Fitting a nanobody to a Nitrospirota nucleotidyl transferase domain

An arginine on a short helix of the target lies directly opposite an arginine of the nanobody, an unusual meeting of like charges. The target is a polymerase nucleotidyl transferase domain-containing protein from Nitrospirota, possibly just one domain of it. All structures and outcomes here are computed, with no affinity measured.

Target: MEVKKTIDIQKLIKICRRHKINFLAIFGSYARGDYSEKSDLDLLIRFSEEVDDEITLLDFVGIEQELSEELQVKVDLLTEDSISPYIKKYIMDDLKVIYNEG

Starting nanobody: QVQLVESGGGLVQPGGSLRLSCAASGINARILTMGWYRQAPGKQRELVARSMDSGSTNYADSVKGRFTISRDNDKSTVYLQMNSLKPEDTAVYYCNILYIDRRTGLLELSWGQGTQVTVSS

The predicted pose of the binder on its target:
Amino acid sequence: MEVKKTIDIQKLIKICRRHKINFLAIFGSYARGDYSEKSDLDLLIRFSEEVDDEITLLDFVGIEQELSEELQVKVDLLTEDSISPYIKKYIMDDLKVIYNEG
Amino acid sequence: QVQLVESGGGLVQPGGSLRLSCAASGINARILTMGWYRQAPGKQRELVARSMDSGSTNYADSVKGRFTISRDNDKSTVYLQMNSLKPEDTAVYYCNILYIDRRTGLLELSWGQGTQVTVSS
């Protein structure tokens, strides 16, 4: 059975840039092409140095919720420094960089 | 939209070989991942092999050492070389492609129509 869910990458980029995210990549099932309708969209990001120290947990959750609403998919947002060593290899094996401006 | 055309399936005796091809056309896209899946009667579709744009490959345990995925980026074609075929490899084999369409900006997943592989005496 074919899964027909699509992700608007242009909208994703636009939202991320508005929040001063200068690195964006997809990993997990959406990067591998084995996602289902229930799959989360897994994103790895980095904030610009200008705002990185100012981002609160509430800001982070807010961005994650905005992305989920606008893209109509549950977004799981991770930063590079939040990656546990146990999963780092798996993330990097799947990683699809959308943009890197920093 | 990317269109996928599969070929190379057929009837083969146990121990034999087949080479499946999947040609993609209509490409105005950044291709992320190409893969082969199979579905036997009464079973769920399963991954056989995946080729990622990083160069990484993944194989189902049941086919490791016997099957090899490869791709020819100039021809936008992915291949599955199947050696030492067994009756349990009998299935319809599907290719798929995950890509970002450069015109629409959408991340899309397209599937081929499938090609039958039958391994039987």

Numbering is sequential along each chain, without an antibody scheme. The binder's CDR3 runs along the target's N-terminal loop and reaches Y30 through Y35, while CDR1 and CDR2 face target R32 and the strand carrying K96. Each variant alters one binder residue and is compared with the working design, the best so far.

The change L107V, in CDR3, sharply decreases predicted affinity. Leucine rests against target I7, I9 and Y30 and shares a backbone hydrogen bond with I7. With valine, no reliable arrangement of the complex emerges. Its shorter side chain, branched next to the backbone, may suit this hydrophobic patch poorly.

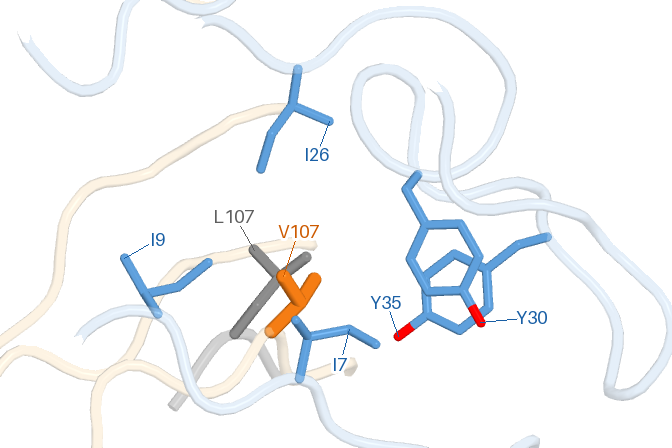
L107V laid onto the earlier pose near target I7, I9 and Y30, with the old side chain gray, the new one orange and target residues blue. In every panel, a dashed line is a polar contact in that particular model; the description keeps to bonds found in a majority of the models.

L109Y, also in CDR3, scores far below the working design. Leucine lies against target G33 and Y35, whereas the tyrosine variant cannot be placed with confidence. The ring may be too bulky so near the target's backbone.

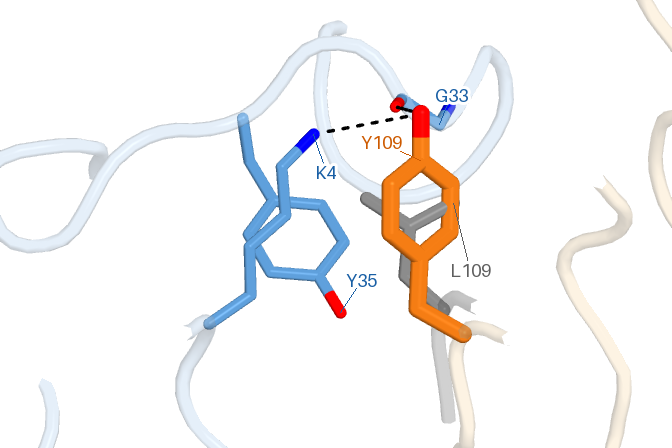
L109Y beside target K4, G33 and Y35.

With L107W, predicted affinity is essentially unchanged. Tryptophan keeps leucine's contacts, reaches target I26 and K96, and hydrogen-bonds to the backbone of Y30. Binder N96 gains a hydrogen bond to the target's G33 backbone, but binder I100 loses touch with I9. There appears to be room for a large side chain, though no net benefit, and leucine stays.

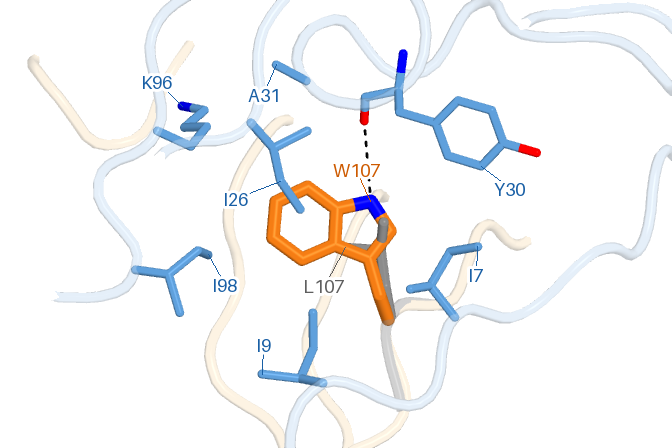
L107W among target I7, I9, I26, Y30 and K96.

R50Y, in CDR2, makes the nanobody much less likely to bind, by the model. Although close to the positive charge of target R32, the binder's arginine leans against that residue, hydrogen-bonds to its backbone and forms a salt bridge with D34. Tyrosine cannot supply the salt bridge, which may be why no dependable pose is found.

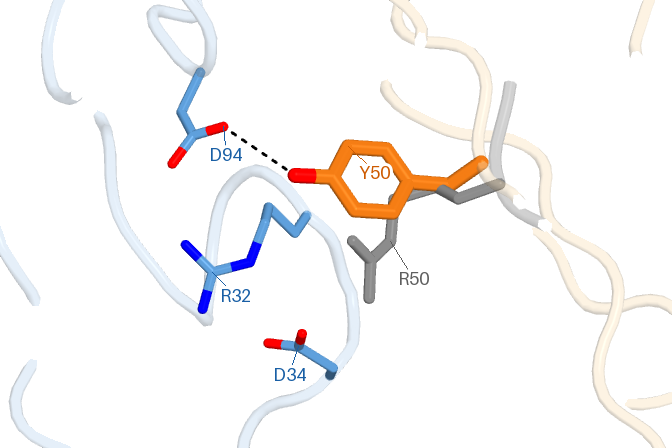
R50Y near target R32, D34 and D94.

L109N is predicted to impair binding severely. The model finds no convincing complex to replace the one in which leucine covers target G33 and Y35. A small polar amide is probably a poor substitute for that nonpolar surface.

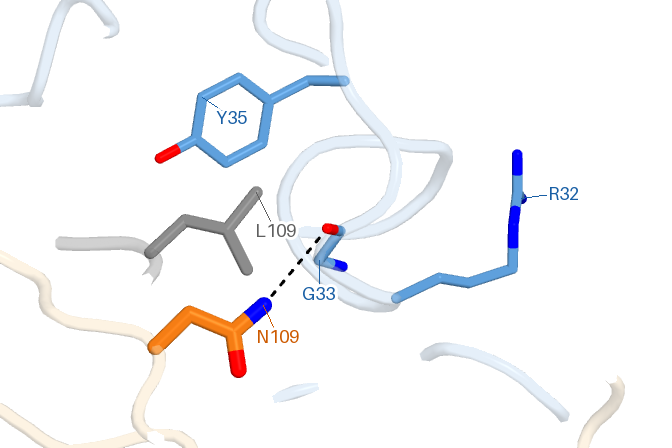
L109N near target R32, G33 and Y35.

G105Q, in CDR3, increases predicted affinity. Glycine offers only a backbone hydrogen bond to target I9. Glutamine keeps it and lays a side chain against Q10, plausibly extending the interface without disturbing the backbone pairing. Q105 joins the working design.

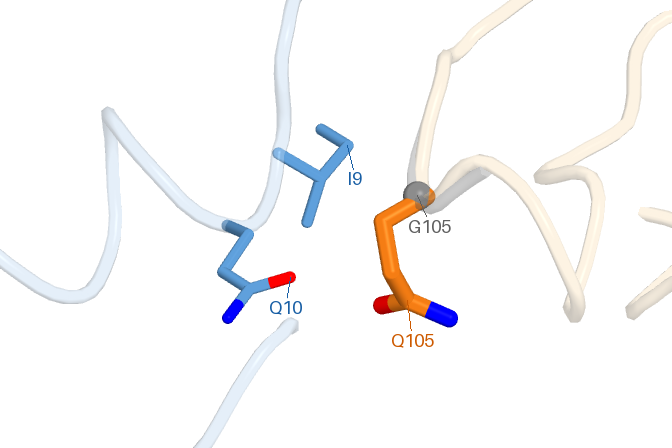
G105Q beside target I9 and Q10.

The CDR1 change L32Y scores far below this new working design. Leucine touches target K96 and hydrogen-bonds to it through its own backbone. Tyrosine retains the touch but not the bond, and binder R30 loses its hydrogen bond to the backbone of target V97. The larger ring may nudge CDR1 away from the strand.

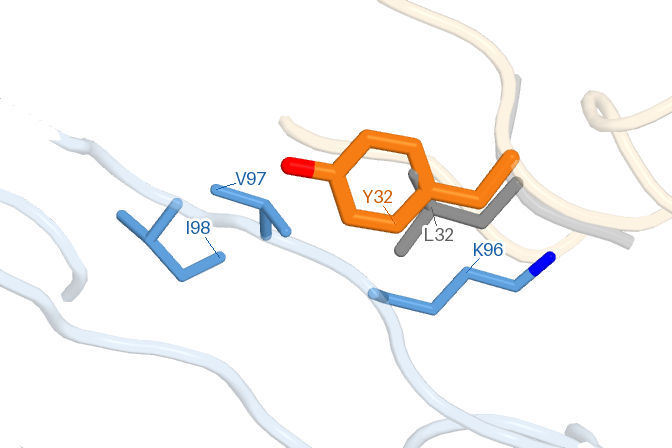
L32Y against target K96, V97 and I98.

Predicted affinity falls steeply with L107I. Leucine's contacts with target I7 and I9 give way to an uncertain pose. Since isoleucine matches leucine in size, and tryptophan is tolerated, the likely problem is the branch next to the backbone that isoleucine shares with valine.

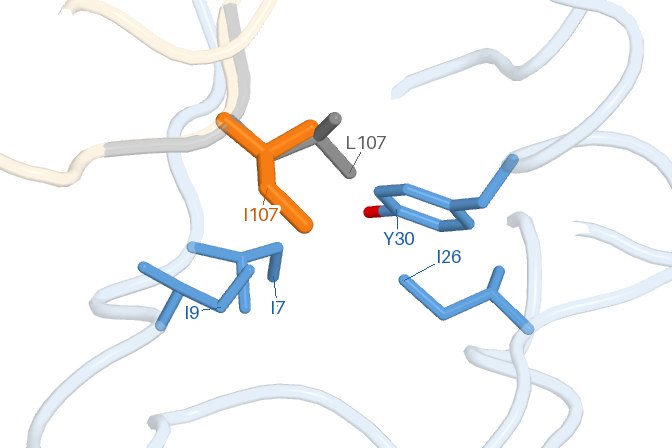
L107I among target I7, I9, I26 and Y30.

By the model, R50E is far less likely to bind, and its placement is unreliable. Reversing the charge might seem to suit target R32, but it sacrifices arginine's backbone hydrogen bond and would set an acid beside D34. Together with R50Y, this suggests that those polar links outweigh the repulsion between arginines.

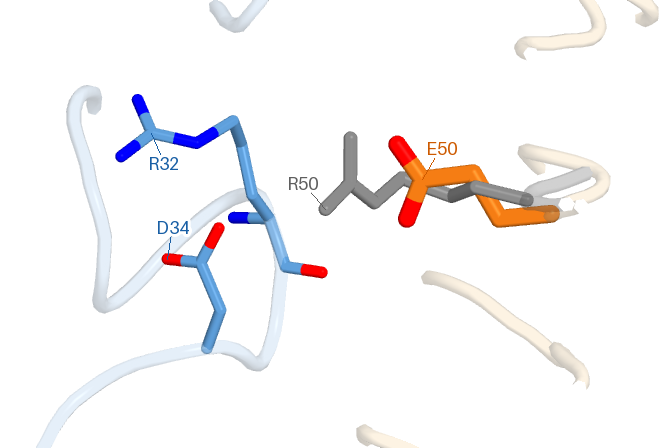
R50E laid onto the earlier pose beside target R32 and D34.

T33V, in CDR1, is predicted to improve binding. Threonine touches target R32 and hydrogen-bonds to the backbone of A31, while the similarly shaped valine keeps only the R32 contact. Perhaps the hydrogen bond does not repay the cost of removing a hydroxyl from water. V33 is carried forward.

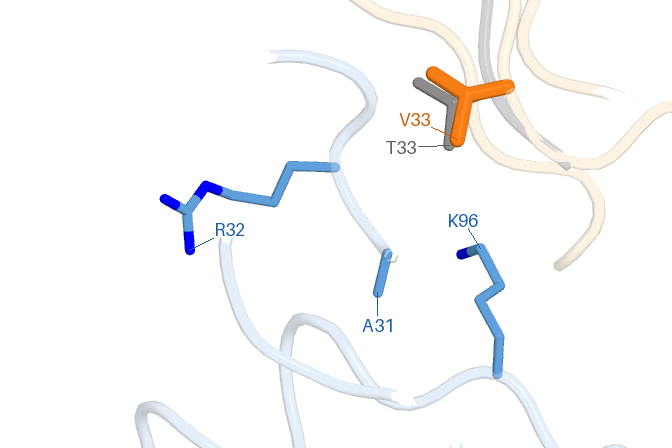
T33V near target A31, R32 and K96.

I100L, in CDR3, brings a large decrease in predicted affinity. Both isomers touch target I9, but with leucine, binder R30 loses its bond to the V97 backbone and binder L32 leaves target K96. Isoleucine's shape may help hold the neighboring CDR1 in position.

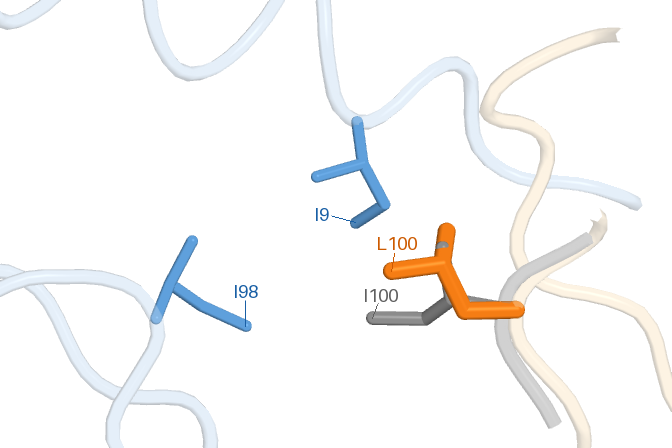
I100L near target I9 and I98.

L109I scores far below the working design. Isoleucine still meets target G33 and Y35 and adds K4, while binder N96 loses the hydrogen bond to the G33 backbone present in the working design. With tyrosine and asparagine also disfavored, leucine's particular shape seems to matter beyond hydrophobicity alone.

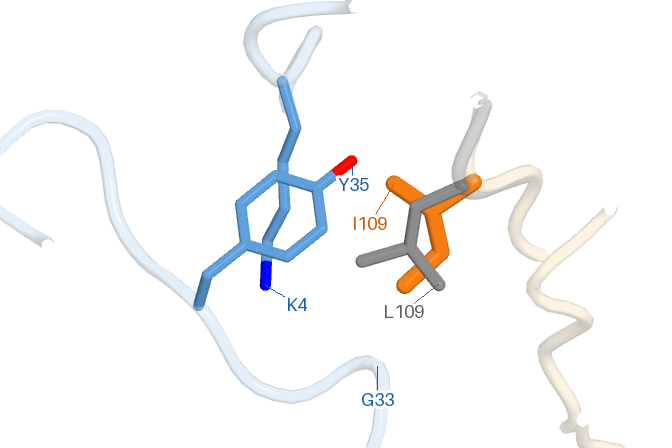
L109I beside target K4, G33 and Y35.

With M52H, in CDR2, the nanobody is more likely to bind, by the model. Methionine by now only grazes target D93 and K96, whereas histidine hydrogen-bonds to K96. Binder D53 loses its salt bridge to that lysine, so the new bond appears to be a worthwhile exchange. The working design takes H52.

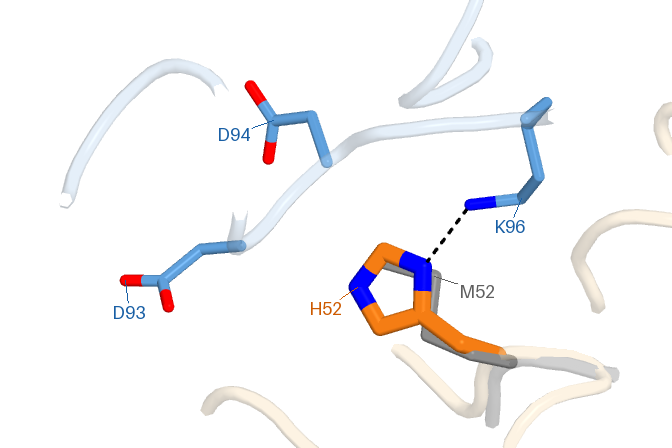
M52H near target D93, D94 and K96.

The CDR3 change L106M scores about level with the working design. Leucine touches target D8, and methionine spreads to T6 and I7 as well. The wider contact brings no evident gain, perhaps because a flexible chain pays to be held still. Leucine remains.

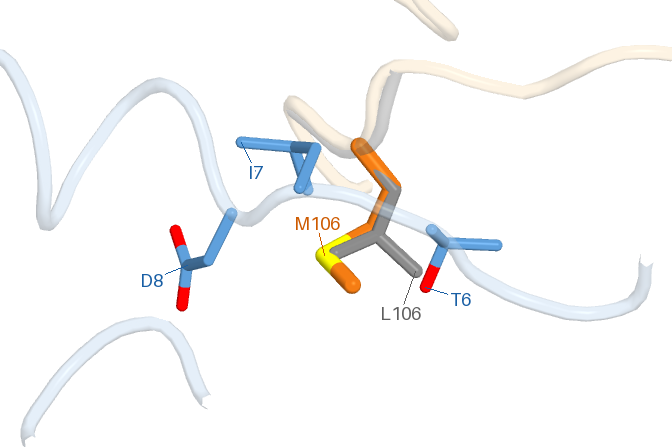
L106M along target T6, I7 and D8.

L32F decreases predicted affinity, though by less than tyrosine did earlier. Phenylalanine keeps leucine's contact with target K96 and adds I98, but the binder's framework residue Y37 loses a contact with target D34. Both aromatic results suggest that a ring here shifts the nanobody unfavorably.

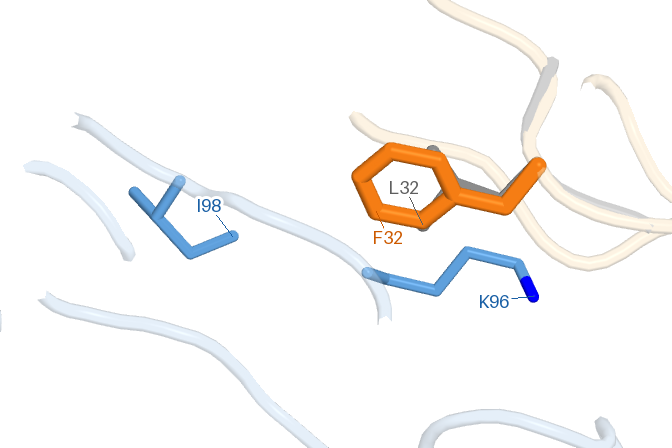
L32F against target K96 and I98.

H52K is predicted to weaken binding greatly. Histidine's hydrogen bond to target K96 gives way to one from lysine to the D93 backbone. Binder L32 regains its backbone bond to K96, and D53 trades close contact with K96 for a salt bridge. These gains do not compensate, possibly because the new lysine puts positive charge near K96.

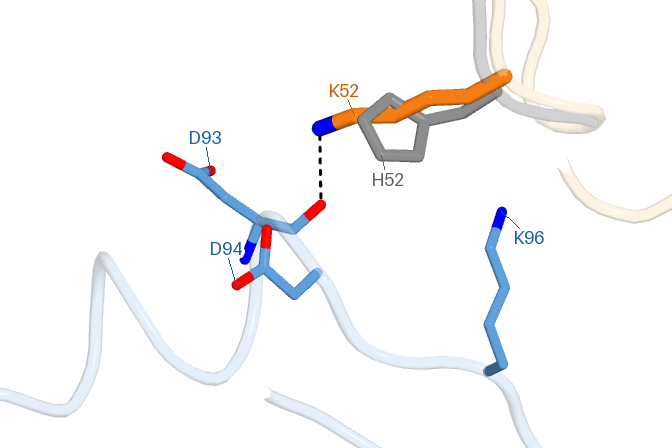
H52K near target D93, D94 and K96.

A large drop in predicted affinity follows L98W, in CDR3. Leucine sits against target A31 and G33. Tryptophan leaves A31, touches Y30, G33 and Y35, and hydrogen-bonds to the Y30 backbone. Although binder D53 again forms its salt bridge, R50 loses its bond to the target's R32 backbone and Y37 leaves D34. The bulky ring seems to displace its neighbors.

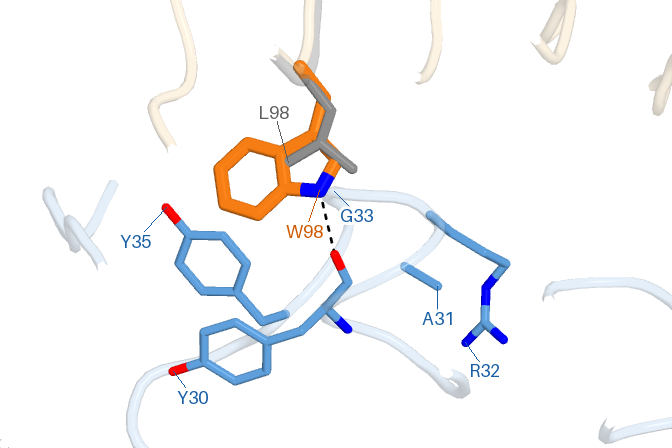
L98W against target Y30 through Y35.

L98Y scores far below the working design. Tyrosine keeps leucine's contacts, adds target Y30, R32 and Y35, and bonds to the Y30 backbone. Binder D53, L107 and L109 gain interactions, but Y37 leaves D34, and R50 and N96 lose their bonds to the target's backbone. As with tryptophan, crowding probably costs more than the added contacts return.

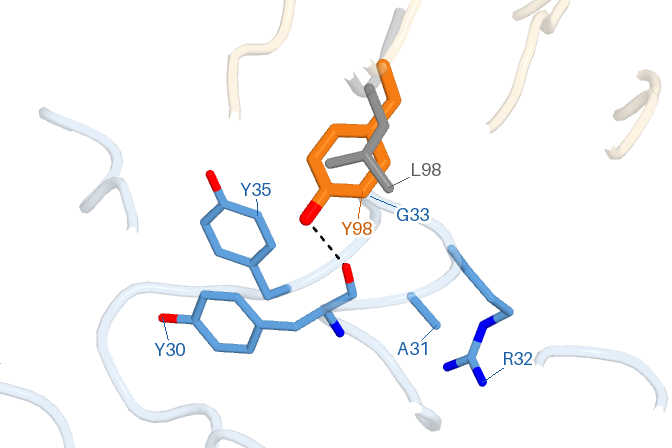
L98Y against target Y30 through Y35.

L109N, made in the current working design, is much less likely to bind, by the model. This time a pose emerges, with asparagine touching target Y35 and hydrogen-bonding to it and to the G33 backbone. Binder L106 and L107 gain contacts with T6 and Y30 respectively, but leucine's cover of G33 is gone, as is the bond from R50 to the R32 backbone. Polar bonds apparently cannot replace leucine's fit.

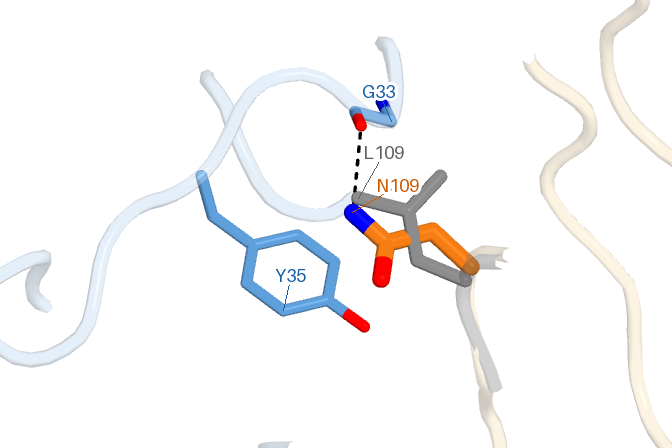
L109N beside target G33 and Y35.

The best design overall combines G105Q, T33V and M52H. It scores far above the starting nanobody, and its interface is predicted with confidence.

Final nanobody: QVQLVESGGGLVQPGGSLRLSCAASGINARILVMGWYRQAPGKQRELVARSHDSGSTNYADSVKGRFTISRDNDKSTVYLQMNSLKPEDTAVYYCNILYIDRRTQLLELSWGQGTQVTVSS

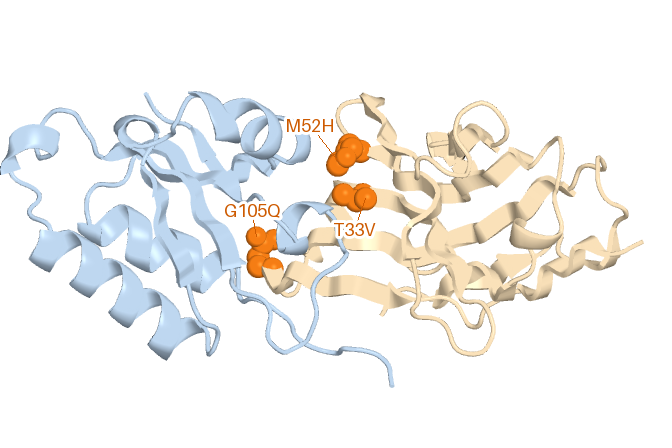
The final complex, with the target pale blue, the binder pale orange and side chains that differ from the start as orange spheres.

The predictions favor a binder whose CDR3 pairs backbone to backbone with target I7 and I9. They favor glutamine at binder position 105 to reach Q10, isoleucine at 100, and leucine at 107, where tryptophan is tolerated but valine and isoleucine are not. Position 106 accepts leucine or methionine.

Around target A31 through Y35, they favor leucines at binder positions 98 and 109, valine at 33, and arginine at 50 to engage D34 and the R32 backbone. At target K96, they favor leucine at binder position 32 and a hydrogen-bonding histidine at 52.

The changes to avoid, by the model, are aromatic rings at 32, 98 and 109, asparagine at 109, lysine at 52, loss of the arginine at 50, and swaps between leucine and isoleucine at 100, 107 and 109. Added contacts are a poor guide when they come at the expense of existing hydrogen bonds to the target's backbone.